Biochemist: Which surface does this minibinder cover on its target, the Tir chaperone family protein CesT from Roseateles?

The target sequence is MFKSTETLYADLAKTLGVAELPADASGSLELTIGDDSTVILFAEDEYSLMLVAPVMPLPANLDYGLVLWLMRRNFYDSPLAPFRVSCDAAGTLVLWGRVPIEGMSGAALGSLIEALAAQSNLVREELGFGGDAAAEAS

The starting binder is SRAEALRILEDIVDESGLTEAELEALAPHYDDAKRIIEESDDPREIQKALVMIKIYIQAYKQARR

Structural biologist: Mainly through its third helix, it covers a stretch of strands and neighbouring loops, where hydrophobic side chains lie among polar and acidic ones. Every structure and binding effect we discuss is computed, not measured.

Biochemist: In helix 3, binder Leu50 rests against target Ser26, while binder Tyr56 contacts target Asp88, Ala90 and Thr92. Is binding preserved in L50W/Y56R?

Structural biologist: Preserved and improved, the prediction says, so this becomes the running best. Trp50 keeps the Ser26 contact, and Arg56 hydrogen-bonds to Thr92 and the Ala90 backbone. Binder Lys54 gains a salt bridge to target Glu30. Arginine may suit the acidic neighbourhood of Asp88, though either change could be responsible.

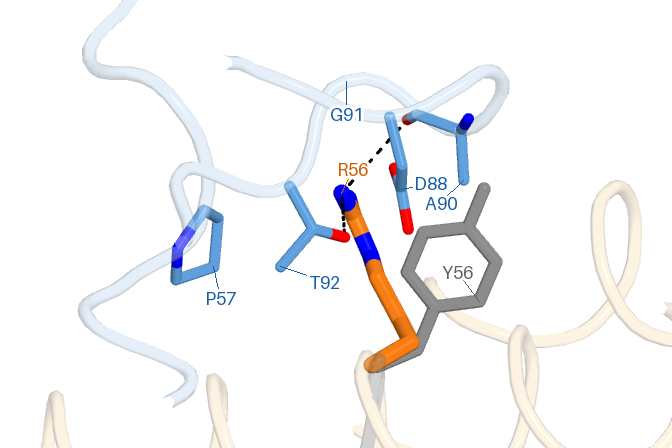
Y56R near target Asp88, Ala90 and Thr92, with the old side chain gray, the new one orange and target residues blue. These views use one predicted model apiece and draw its polar contacts as dashes; the text goes by what most predictions agree on, which may be fewer bonds.

Biochemist: Binder Val51 and Tyr60 lie against target Phe42 and Pro57, respectively. Which way does affinity move with V51E/Y60H?

Structural biologist: Sharply downward, as modelled. Both contacts persist and Glu51 hydrogen-bonds to target Ser28, but binder Lys54 loses its bridge to target Glu30. Placing a carboxylate against a phenyl ring probably costs too much hydration.

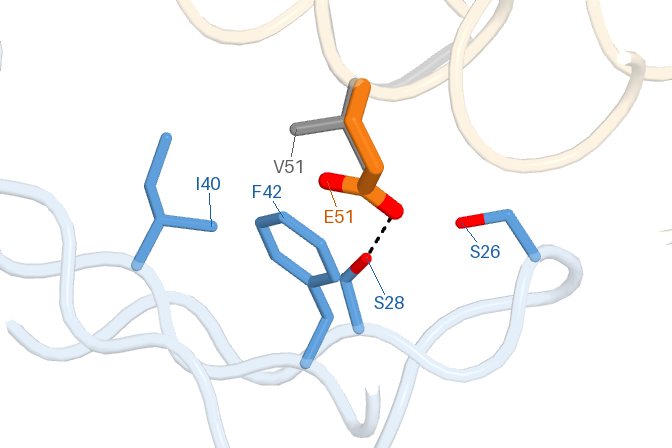
V51E beside target Ser28 and Phe42.

Biochemist: Binder Gln47 grazes the target around Ser26 and Phe42, and binder Ala63 grazes target Pro57. How would you characterise Q47I/A63H?

Structural biologist: Greatly impaired predicted binding. Ile47 remains marginal, His63 settles against Pro57, and binder Gln58 loses packing with target Glu30. These small shifts don't explain so large a drop.

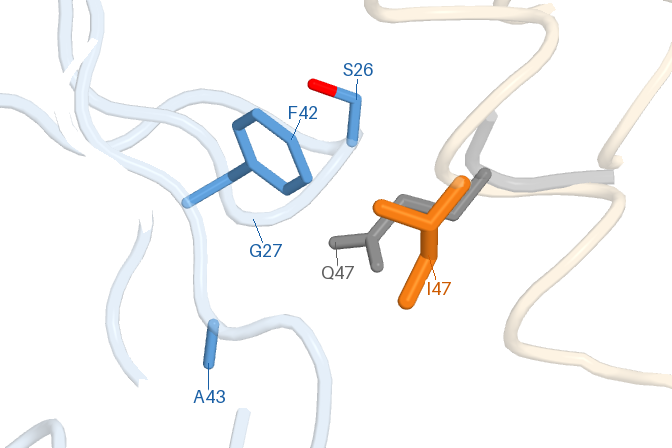
Q47I near target Ser26, Gly27, Phe42 and Ala43.

Biochemist: Binder His29, in helix 2, touches target Ala90. On helix 3, Lys54 pairs with target Asp24 and Glu30, Tyr60 meets target Pro57, and Gln62 hydrogen-bonds to target Asp36 and Arg124. Is H29I/K54S/Y60L/Q62Y an upgrade over the running best?

Structural biologist: No, it's a predicted downgrade. Ile29 keeps its contact and Tyr62 bonds to the target backbone at Asp36 and Thr38, but Leu60 hardly reaches Pro57. Ser54 forfeits both salt bridges, a plausible cause.

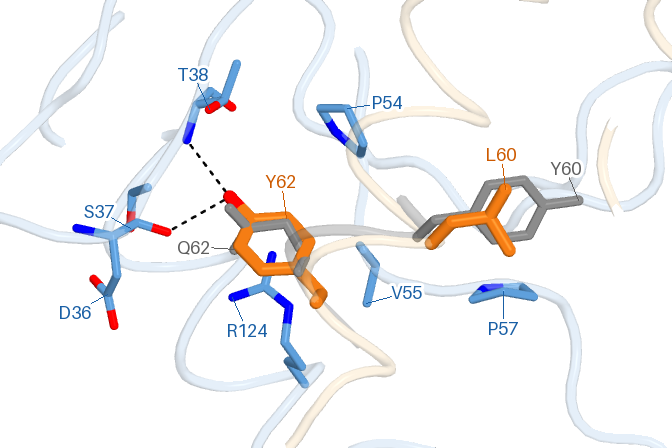
Q62Y and Y60L with target Asp36, Thr38, Pro57 and Arg124.

Biochemist: Binder Ile12, in helix 1, brushes target Ser26, and binder Arg56 bonds to target Ala90 and Thr92. What happens with I12T/R56E?

Structural biologist: Computed binding gets much weaker. Thr12 has no lasting contact. Glu56 still bonds to Thr92 but puts negative charge near target Asp88, so repulsion is a likely contributor.

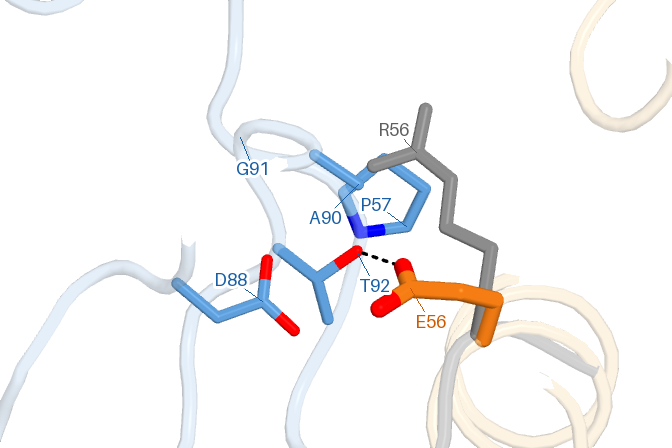
R56E near target Asp88, Ala90 and Thr92.

Biochemist: Binder Val51 touches target Phe42, while binder Gln58 hydrogen-bonds to target Glu30 and Thr38. Should we expect improvement from V51E/Q58H?

Structural biologist: No, expect a steep decline. His58 retains only the Glu30 hydrogen bond. Glu51 again bonds to target Ser28, and binder Lys54 again loses its Glu30 bridge. Two mutants now cast suspicion on Glu51, although neither isolates it.

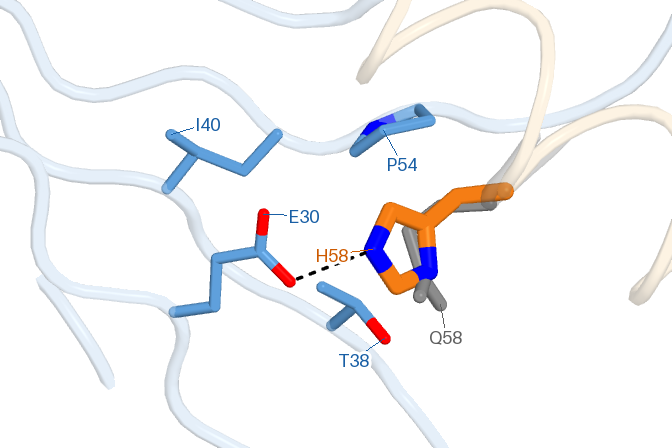
Q58H among target Glu30, Thr38, Ile40 and Pro54.

Biochemist: Binder Glu4 and Ile37, in helices 1 and 2, make no lasting contact, unlike Val51 against target Phe42. Is binding preserved in E4A/I37V/V51I?

Structural biologist: Preserved and improved in the prediction, making this the running best. Ile51 reaches target Ser28 as well as Phe42. Its extra carbon plausibly fills space without adding charge, though the other changes may contribute.

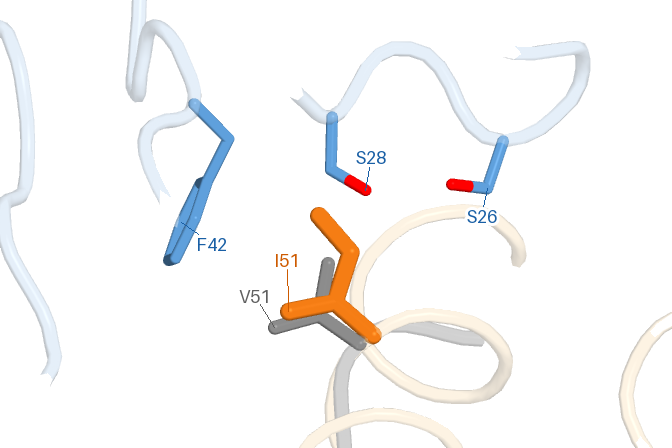
V51I beside target Ser26, Ser28 and Phe42.

Biochemist: Binder His29 meets target Ala90, and binder Ala59 sits against target Met56. Which direction does affinity take with H29W/A59L?

Structural biologist: Far downward, by prediction. Trp29 keeps its contact and Leu59 adds target Pro57 and Thr92, yet binder Ile51 and Gln58 lose some packing. The added bulk may shift how the helix sits.

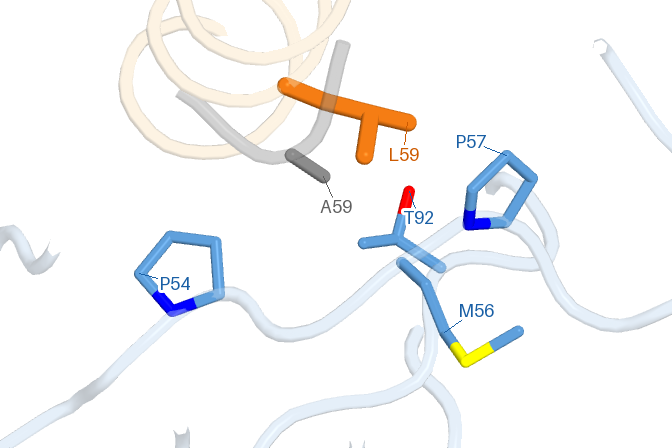
A59L with target Met56, Pro57 and Thr92.

Biochemist: Binder Ala21, in helix 2, has no stable contact. The binder's terminal Arg65 forms a salt bridge with target Asp36 and hydrogen bonds with target Ser37 and Asn121. Characterise A21L/R65A.

Structural biologist: Impaired binding is predicted. Neither new residue engages the target. Losing the arginine's polar contacts probably outweighs any relief from repulsion by nearby target Arg124.

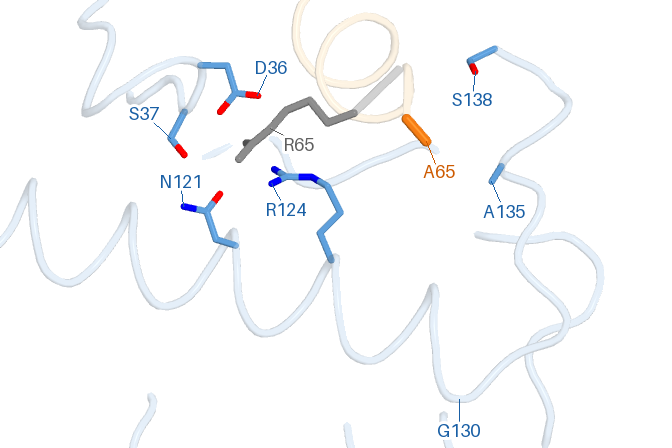
R65A near target Asp36, Ser37, Asn121 and Arg124.

Biochemist: Binder Ile51 meets target Ser28 and Phe42. Among the binder's arginines, Arg56 bonds to target Ala90 and Thr92, Arg64 is unengaged, and Arg65 pairs with target Asp36. Is I51Y/R56L/R64N/R65Y an upgrade?

Structural biologist: No, a large computed downgrade. Tyr51 adds a bond to the backbone of target Ser26, but Leu56 only skims its neighbours, and neither Asn64 nor Tyr65 holds a contact. Removing arginines from beside acidic loops probably hurts.

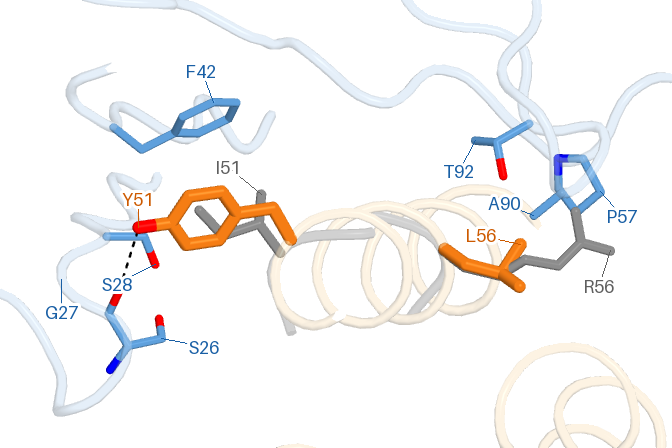
I51Y and R56L with target Ser26, Phe42, Ala90 and Thr92.

Biochemist: Along binder helix 3, Arg44 brushes target Glu44, Ile53 has no regular partner, Tyr60 leans on target Pro57, and Ala63 skims target Val55 through Pro57. What happens with R44K/I53T/Y60I/A63G?

Structural biologist: Predicted binding improves, and this becomes the running best. The new residues touch the target lightly at most. However, binder Arg56 trades its hydrogen bonds for a salt bridge to target Asp88 and packing against target Ala90 and Thr92, so the benefit may be indirect.

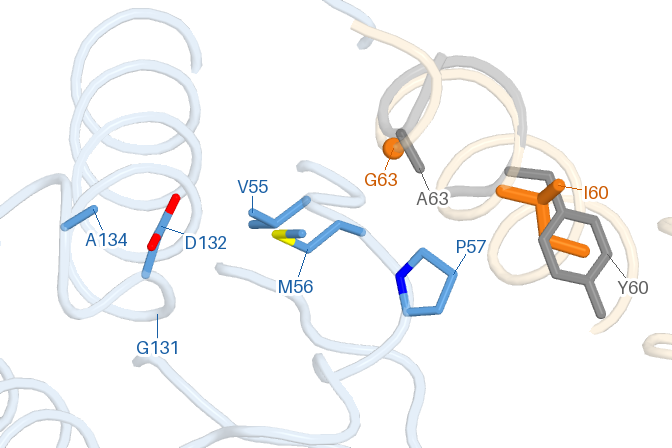
A63G and Y60I near target Val55, Met56 and Pro57.

Biochemist: Binder Ile55 nestles against target Val52 and Pro54. Binder Gln58 and Gln62 between them hydrogen-bond to target Glu30, Asp36, Thr38 and Arg124. Should we expect I55G/Q58M/Q62G to help?

Structural biologist: No, expect a large decline. Met58 packs without hydrogen bonds, both glycines scarcely reach the target, and binder Arg56 loses its salt bridge. Glycine probably costs helix stability as well as contact.

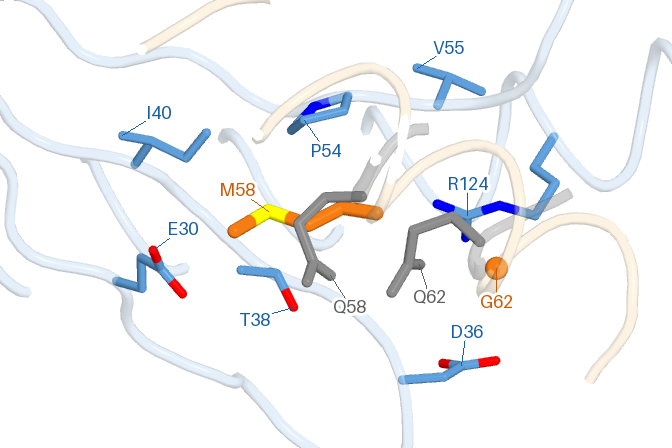
Q58M and Q62G with target Glu30, Thr38, Pro54 and Arg124.

Biochemist: Binder Lys44 and Ile60 make only glancing contacts, binder Ile51 meets target Ser28 and Phe42, and binder Arg56 pairs with target Asp88. Is binding preserved in K44R/I51V/R56Y/I60Y?

Structural biologist: No, it's reduced in the prediction. Binder Arg44 and Tyr60 stay peripheral, Val51 loses Ser28, and Tyr56 offers Asp88 a hydrogen bond instead of a salt bridge. These reversions support, without proving, the value of Ile51 and Arg56.

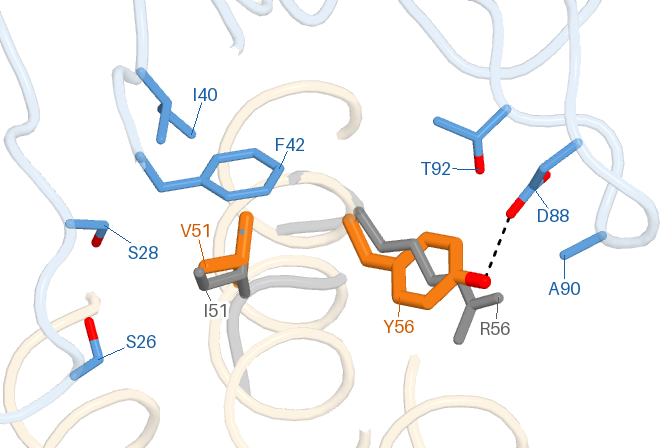
R56Y and I51V with target Ser28, Phe42, Asp88 and Thr92.

Biochemist: Binder Gln47 bonds to the backbone of target Ser26, while binder Gln58 and Gln62 hold their network around target Thr38. Where does affinity go with Q47M/Q58K/Q62H?

Structural biologist: Downward, as computed. Met47 loses the backbone bond. Lys58 forms a salt bridge with target Glu30 but no longer bonds to Thr38, and His62 hydrogen-bonds only to Thr38. Glutamine's amide, both donor and acceptor, seems better matched here.

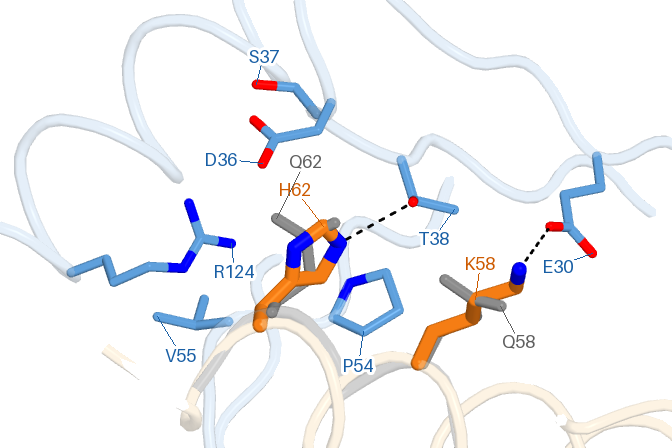
Q62H and Q58K near target Glu30, Ser37, Thr38 and Arg124.

Biochemist: Binder Gln47 has that Ser26 bond, binder Ala59 touches target Met56, and binder Gly63 skims the same strand. Characterise Q47L/A59W/G63V.

Structural biologist: Severely impaired binding, as modelled. Leu47 finds target Phe42, Trp59 adds target Pro57, and Val63 holds no contact. Binder Ile51 loses target Ser28, and binder Arg56 loses its salt bridge. Again, bulk at binder position 59 may unsettle contacts elsewhere.

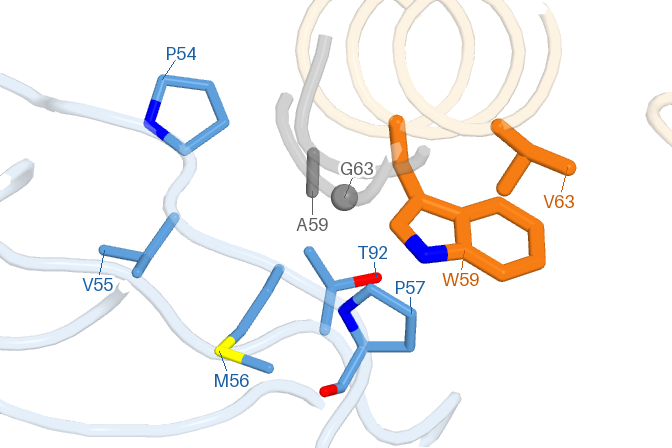
A59W and G63V beside target Val55, Met56 and Pro57.

Biochemist: Binder Ile12 grazes target Ser26, and binder Ile55 rests on target Val52 and Pro54. Is I12L/I55E an upgrade?

Structural biologist: No, it's a major predicted downgrade. The binder can't be placed reliably, so its new contacts are unknown. Putting a charge on that hydrophobic patch is the likely problem.

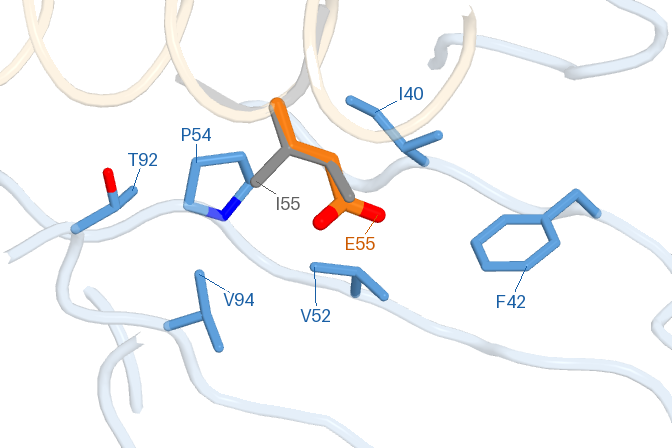
I55E laid onto the earlier design's pose, near target Ile40, Val52 and Pro54.

Biochemist: Which design is best overall?

Structural biologist: The one combining L50W/Y56R, E4A/I37V/V51I and R44K/I53T/Y60I/A63G. It is predicted to be far better than the start, with a confidently modelled interface.

Its sequence is SRAAALRILEDIVDESGLTEAELEALAPHYDDAKRIVEESDDPKEIQKAWIMTKIRIQAIKQGRR

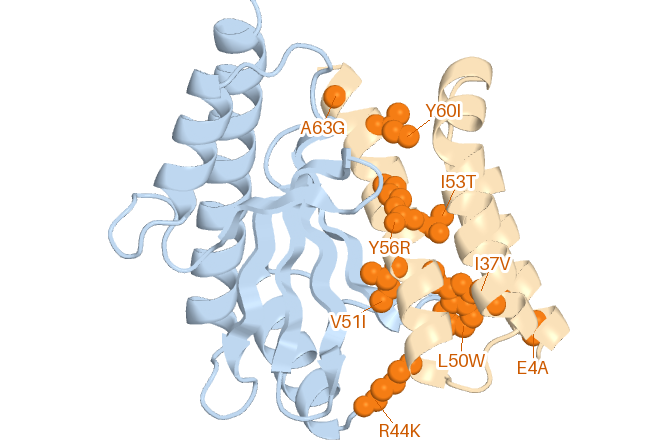
The final complex, with the target pale blue, the binder pale orange and side chains that differ from the start as orange spheres.

Biochemist: So what does this target want from a binder?

Structural biologist: The predictions favor a helix with a hydrophobic centre and polar flanks, though every mutant combines changes, so individual preferences are inferred. At the centre, they favor medium-sized aliphatic side chains: binder Ile51 against target Ser28 and Phe42, and binder Ile55 against target Val52 and Pro54. Binder position 59 does best kept small beside target Met56.

Around that, they favor positive charges facing the target's acids: Lys54 for Asp24 and Glu30, Arg56 for Asp88, and Arg65 for Asp36. Binder glutamines at 47, 58 and 62 supply hydrogen bonds, while positions 60 and 63 need little contact. The predictions argue against glutamate at binder positions 51, 55 or 56, bulk at 59, stripping 55 and 62 to glycine, and trading those polar partnerships for extra packing.